# Side-chain replacements in a minibinder against an AraC effector-binding domain

The starting design is a 91-residue, three-helix minibinder directed at an AraC effector-binding domain-containing protein. All structures and changes in binding are computed; none is measured.

Target: MPRMSNVELLRQREQPILCIKVKTNLGELPSIIGRSFARMAAYLKELGEQMTDVPFVAFPDYENMDEDNMLIQIGFPVSKKLPEKEDIKPDVIPEGKIAFCMYRGSYAELMPVYEDMIKWIKENGFESAGISYEYYYNGIEYPESEYLTKIVIALK

Starting design: MDDLFDPLEDIVRDFNKKIDHHHHHDHDDDDDDFDELLEEMLDELDEVWKEYIKELKKKGGSPKSILFVLIYLAAFLFVVFIVLFLLLQNN

Binder helix 3 lays hydrophobic side chains against target Ile33, Phe37, Tyr107, Tyr114 and Tyr136. Helix 2 runs along the target from Leu26 to Arg35, and helix 1 reaches the loop around target Ile140. Each candidate modifies the running best, initially this design.

## 1. Glu9Ile, Leu42Thr, Asp46Glu

Binder Glu9 touches target Ile140 and hydrogen-bonds to Tyr147. Leu42 rests on target Ser31 and Arg35, and Asp46 hydrogen-bonds to that serine. Under these replacements, predicted affinity goes down. Both hydrogen bonds disappear, and Thr42 and Glu46 only graze the target, suggesting a looser helix 2.

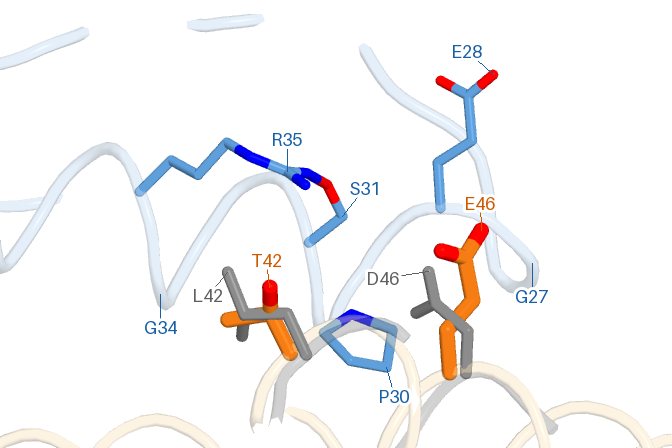
Asp46Glu and Leu42Thr near target Ser31 and Arg35, with old side chains gray, new ones orange and target residues blue. The close-ups each come from a single predicted structure, whose polar contacts are dashed; a bond that most other predictions lack is treated as absent in the text.

## 2. Ile53Phe, Leu77Phe, Phe78Val

Binder Ile53, Leu77 and Phe78 contact target Leu26, Ile33 and Tyr136, respectively. The variant is predicted to bind worse. No reliable binding arrangement emerges, so contacts cannot explain the decline.

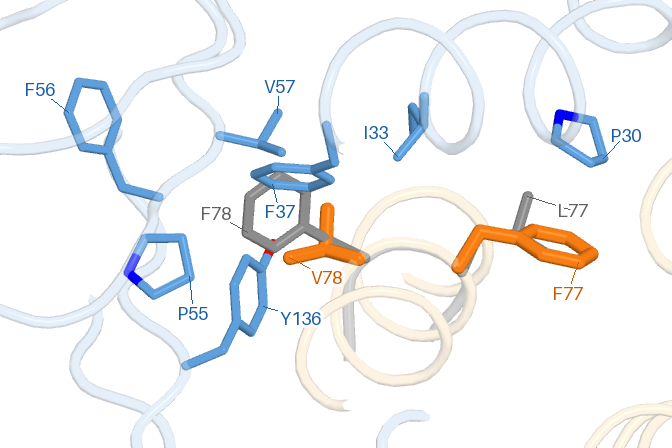
Phe78Val and Leu77Phe near target Ile33, Phe37 and Tyr136.

## 3. Phe85Arg

Binder Phe85, in helix 3, lies against target Phe37 and Met51. In silico, the variant's affinity is on par with the running best, which is retained. Arg85 finds no stable partner, but binder Asp43 gains a salt bridge to target Arg35, possibly offsetting the lost packing.

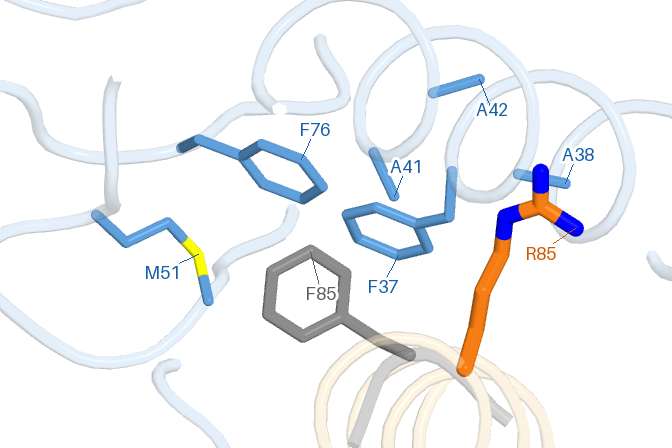
Phe85Arg near target Phe37 and Met51.

## 4. Ala75Asp, Val79Arg

In binder helix 3, Ala75 touches target Tyr107, while Val79 brushes Ile140. The pair is predicted to be affinity-enhancing and becomes the running best. The binder shifts, and Arg79 hydrogen-bonds to target Asn138, Thr149 and the backbone of Asn138, Ile140 and Leu148. Asp75 adds contact with target Tyr136, despite sitting near negatively charged Glu134. The arginine network plausibly drives the gain, although neither replacement is tested alone.

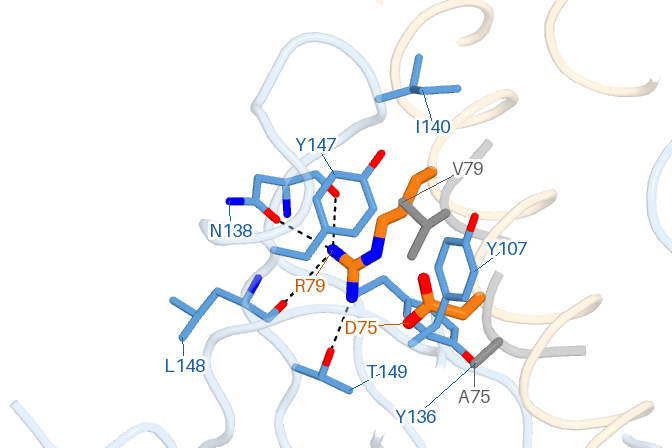
Val79Arg and Ala75Asp near target Tyr107, Tyr136, Asn138 and Thr149.

## 5. Leu42Ser, Leu67Val, Arg79Lys

Binder Leu42 covers target Ser31, Gly34 and Arg35, Leu67 meets Met111, and Arg79 holds its network. Under these replacements, predicted affinity falls sharply, and the binder has no dependable placement. Lysine keeps the charge but lacks arginine's array of hydrogen-bond donors; the two shortened leucines may also contribute.

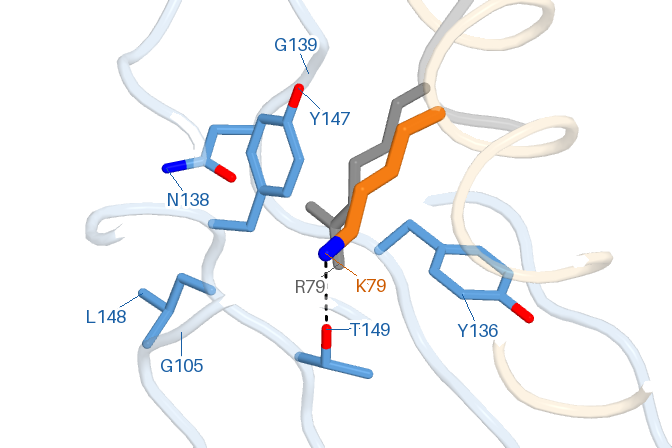
Arg79Lys near target Asn138, Leu148 and Thr149.

## 6. Glu39Gln, Asp75His

Binder Glu39 forms a salt bridge with target Arg35, and Asp75 contacts Tyr107 and Tyr136. The modelled interface binds worse. Gln39 offers only a hydrogen bond, binder Asp43 loses its salt bridge too, and His75 leaves target Tyr136. Weaker charge pairing is a likely contributor.

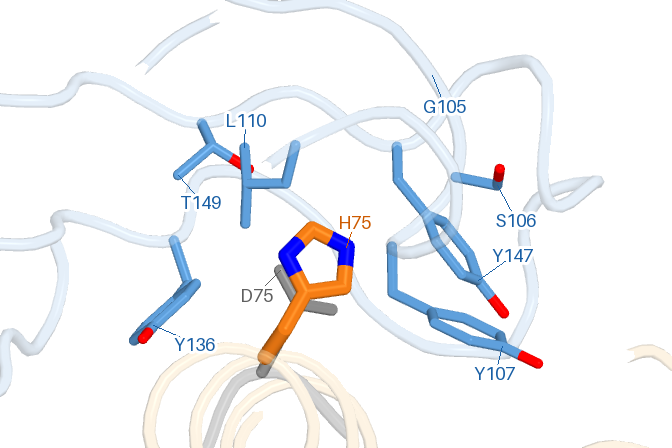
Asp75His near target Tyr107 and Tyr136.

## 7. Ile71His, Ala74Met

Binder Ile71 sits against target Leu110 and Tyr114, while Ala74 skims Ile33 and Tyr136. In silico, affinity declines relative to the running best. His71 gains a hydrogen bond to target Glu134, and Met74 packs against Ile33 and Tyr136. Contacts lapse elsewhere, however, perhaps because the added bulk displaces neighbors.

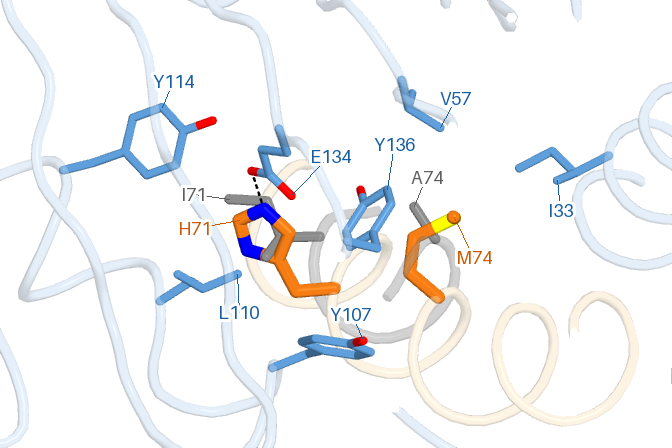
Ile71His and Ala74Met near target Ile33, Tyr114, Glu134 and Tyr136.

## 8. Phe5Arg, Ile53Phe, Ile82Phe

Binder Phe5 contacts target Tyr107, Ile53 contacts Leu26, and Ile82 contacts Pro55 and Tyr136. The prediction classes this candidate as affinity-reducing. Arg5 hydrogen-bonds to target Tyr107, Phe53 reaches Glu67, and Phe82 trades Tyr136 for the adjoining loop. Helix 2 loses contacts, suggesting the larger rings disturb the fit.

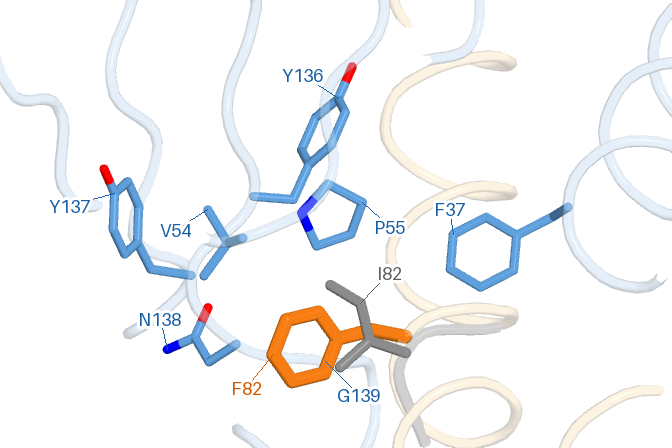
Ile82Phe near target Pro55, Tyr136 and Asn138.

## 9. Leu70Val, Arg79Val

Binder Leu70 nestles among target Leu29, Phe59, Met65 and Met70, while Arg79 bonds around Asn138. Under these replacements, computed affinity goes down. The binder shifts, Val70 moves to target Tyr62 and Tyr114, and Val79 makes no lasting contact. Losing the arginine network is the likely cost.

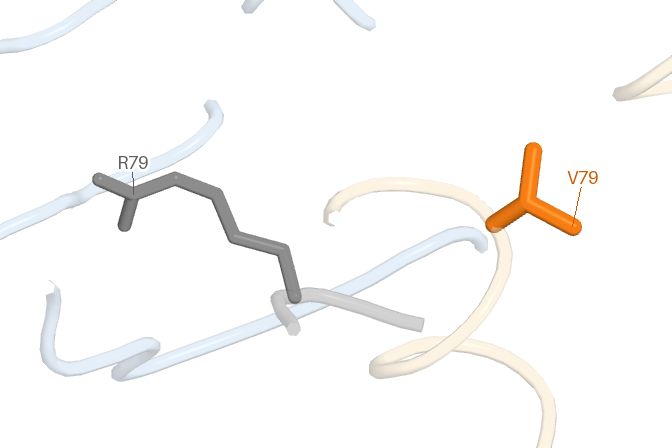
Arg79Val, with the old binder laid onto the new pose and no target residue close enough to draw.

## 10. Asn16Arg, Leu67Phe

Binder Asn16, in helix 1, has no consistent partner, and Leu67 touches target Met111. The variant is predicted to bind better, and both replacements carry forward. Arg16 reaches target Ile140, while Phe67 settles against Phe59, Tyr62 and Met65. An aromatic ring probably suits that aromatic-rich patch, though either replacement could contribute.

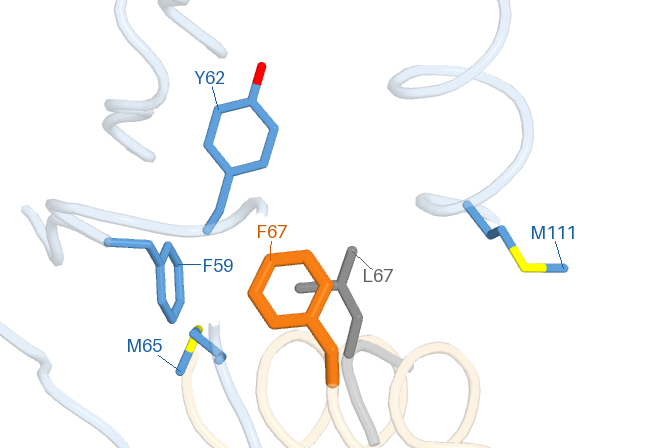
Leu67Phe near target Phe59, Tyr62, Met65 and Met111.

## 11. Glu9Trp, Trp49Tyr, Phe68Tyr

Binder Glu9 lies near like-charged target Glu144, and Phe68 touches Met111. Trp49 covers target Leu26, Leu29 and Pro30, hydrogen-bonding to the Leu26 backbone. In silico, affinity drops below the running best. Trp9 reaches target Ile140 and Tyr68 keeps Met111. Tyr49 preserves the backbone bond but leaves target Leu29, and binder Asp46 loses its bonds to target Ser31, which may explain the decline.

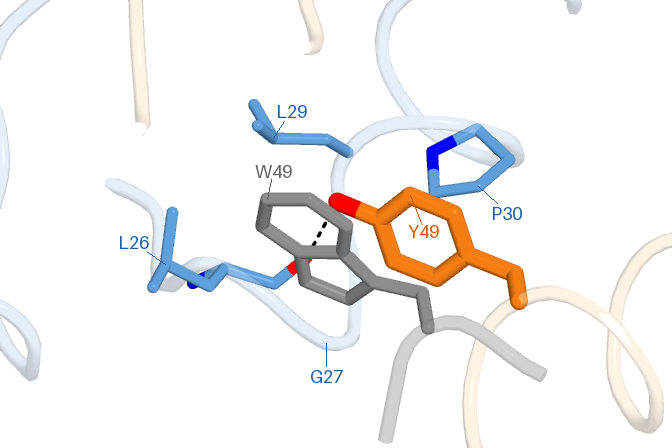
Trp49Tyr near target Leu26, Leu29 and Pro30.

## 12. Leu70Val

Binder Leu70 now contacts target Leu29, Phe59 and Met70. Alone, this replacement is predicted to be affinity-enhancing, and it is kept. Val70 retains those partners and adds target Met65, while binder Phe67 reaches target Tyr114. The smaller side chain may let helix 3 seat more closely. Candidate 9 differed in lacking both Arg79 and Phe67.

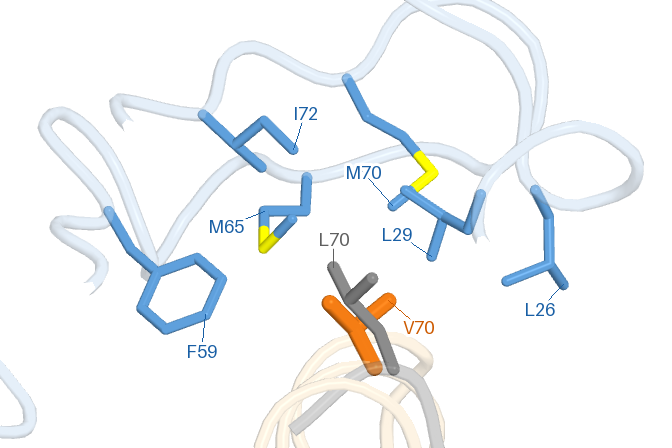
Leu70Val near target Leu29, Phe59, Met65 and Met70.

## 13. Asp35Arg, Trp49His, Leu77Val

Binder Asp35 has no regular target contact. Trp49 lies over target Leu26, Gly27 and Pro30, and Leu77 over Pro30 and Ile33. Under these replacements, predicted affinity goes down steeply. Arg35 stays unengaged, and His49 and Val77 keep the same partners, but binder Leu42 and Asp46 lose contacts with target Ser31. The smaller ring at 49 may support helix 2 poorly.

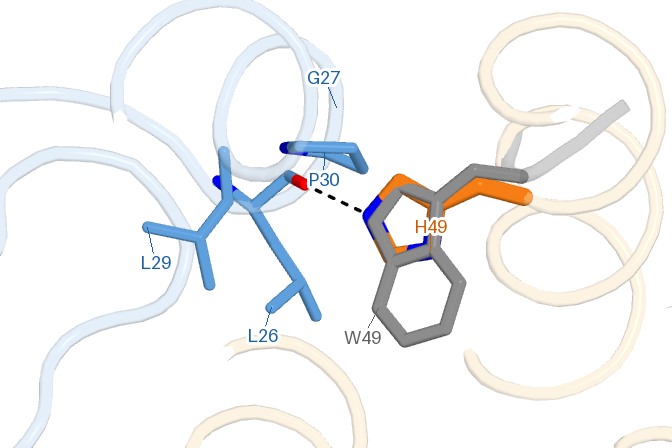
Trp49His near target Leu26, Gly27 and Pro30.

## 14. Ile66Leu, Leu77Val, Val83His

Binder Ile66 grazes target Leu26 and Glu67, Leu77 contacts Pro30 and Ile33, and Val83 meets the Gly139–Glu141 loop. The modelled interface binds better, making this the running best. Leu66 packs against the residues isoleucine only grazed, and His83 hydrogen-bonds to target Glu141; either could help. Val77 keeps its partners, and its presence here suggests it was not the main liability in candidate 13.

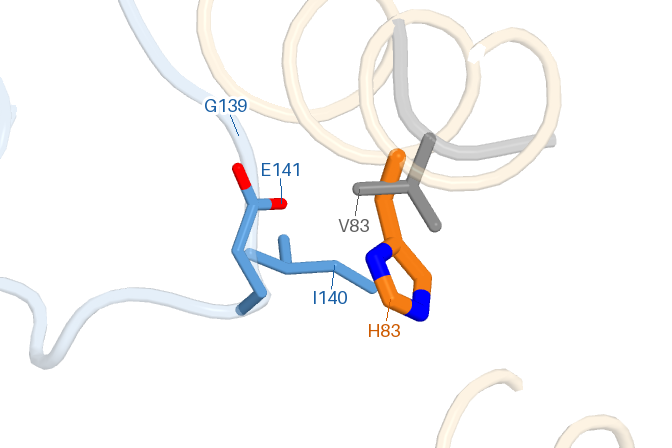
Val83His near target Gly139, Ile140 and Glu141.

## 15. Leu42Ile

Binder Leu42, in helix 2, touches target Ser31. In silico, affinity falls far below the running best. Ile42 also reaches target Gly34 and Arg35, so its own contacts do not explain the result. Binder Glu9, Arg16 and Leu45 lose contacts, perhaps because branching near the backbone disturbs the helix and its seating.

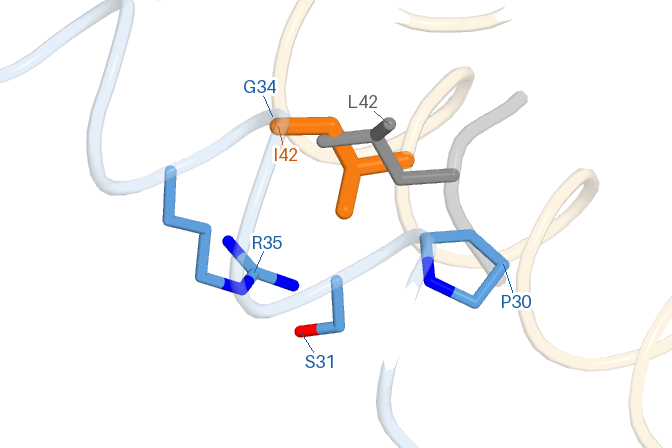
Leu42Ile near target Ser31, Gly34 and Arg35.

## 16. Arg13Gly, Asp46Gln, Tyr72Ser

Binder Arg13 lacks a stable partner, Asp46 hydrogen-bonds to the side chain and backbone of target Ser31, and Tyr72 spans Tyr107, Ala108 and Leu110. The combination is predicted to be affinity-reducing. Gln46 bonds only to backbone, and Ser72 retains only target Tyr107. Both losses may matter, as may glycine's tendency to weaken a helix.

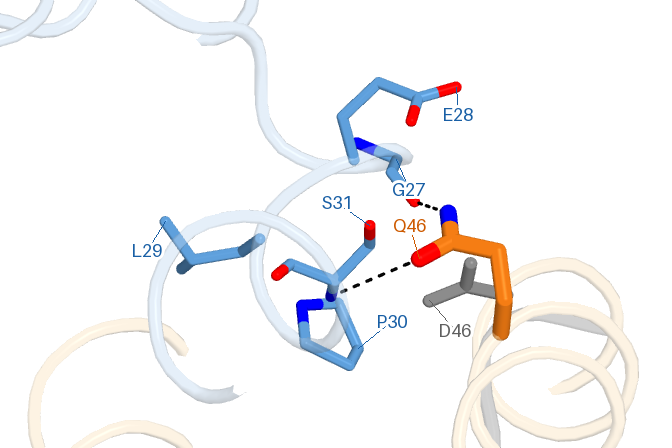
Asp46Gln near target Gly27, Glu28 and Ser31.

## 17. Val12Leu, Phe76Tyr

Binder Val12 brushes target Ile140, and Phe76 rests on Tyr107. Under these replacements, computed affinity goes down markedly. Leu12 makes no lasting contact, Tyr76 keeps its partner, and the salt bridge from binder Lys64 to target Glu115 disappears. These changes do not readily explain so large a decline.

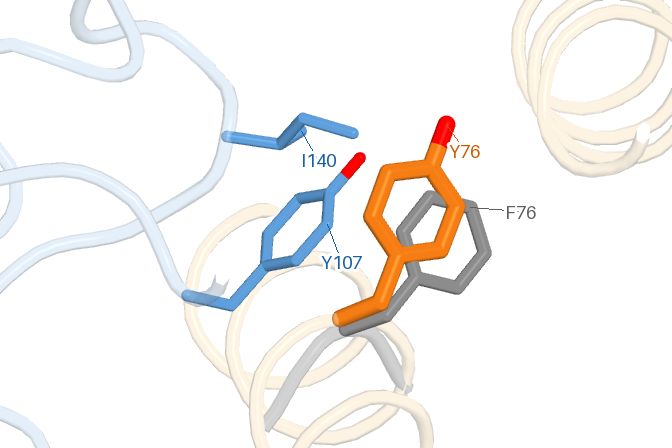
Phe76Tyr near target Tyr107 and Ile140.

## 18. Glu39Tyr, Ile82Ser

Binder Glu39 pairs with target Arg35, while Ile82 lies among Phe37, Pro55, Tyr136, Asn138 and Gly139. The variant is predicted to bind worse. Tyr39 touches target Arg35 without a salt bridge, and Ser82 scarcely reaches the target. Lost charge pairing and lost hydrophobic packing probably both count.

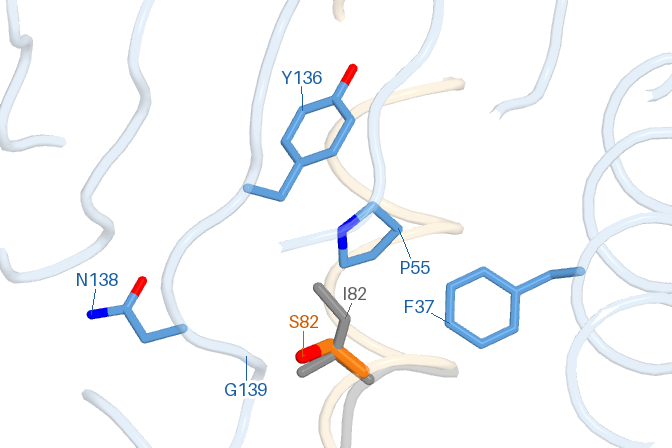
Ile82Ser near target Phe37, Pro55 and Tyr136.

## The final design

Candidate 14 is the overall best, with a confidently modelled interface and far better predicted binding than the start. It carries Asn16Arg, Ile66Leu, Leu67Phe, Leu70Val, Ala75Asp, Leu77Val, Val79Arg and Val83His.

Final design: MDDLFDPLEDIVRDFRKKIDHHHHHDHDDDDDDFDELLEEMLDELDEVWKEYIKELKKKGGSPKSLFFVVIYLADFVFRVFIHLFLLLQNN

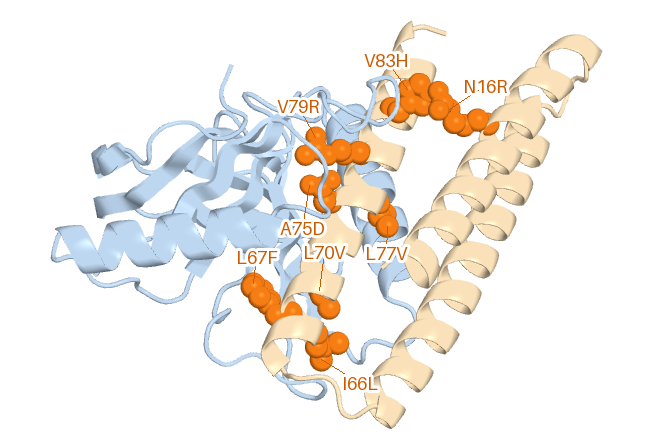
The final complex, with the target pale blue, the binder pale orange and side chains that differ from the start as orange spheres.

## What the target wants

The predictions favor a largely hydrophobic helix 3 with a polar anchor: arginine at binder position 79, bonding around target Asn138 and Thr149. They favor an aromatic ring at 67 beside target Phe59 and Tyr62, compact valine at 70, and phenylalanine at 78 and isoleucine at 82 against target Phe37 and Tyr136. Leucine at 66, aspartate at 75, histidine at 83 and arginine at 16 accompany predicted gains, though only in combination.

On binder helix 2, the predictions favor an acid at 39 facing target Arg35, leucine at 42, aspartate at 46 for target Ser31, and tryptophan at 49 over target Leu26 and Pro30.

They disfavor isoleucine at 42 most directly. Combined replacements also argue, less certainly, against removing Arg79, shrinking Trp49 or Tyr72, resizing Ile82, and pairing Leu12 with Tyr76. Even chemically conservative replacements can carry a large predicted cost against this target.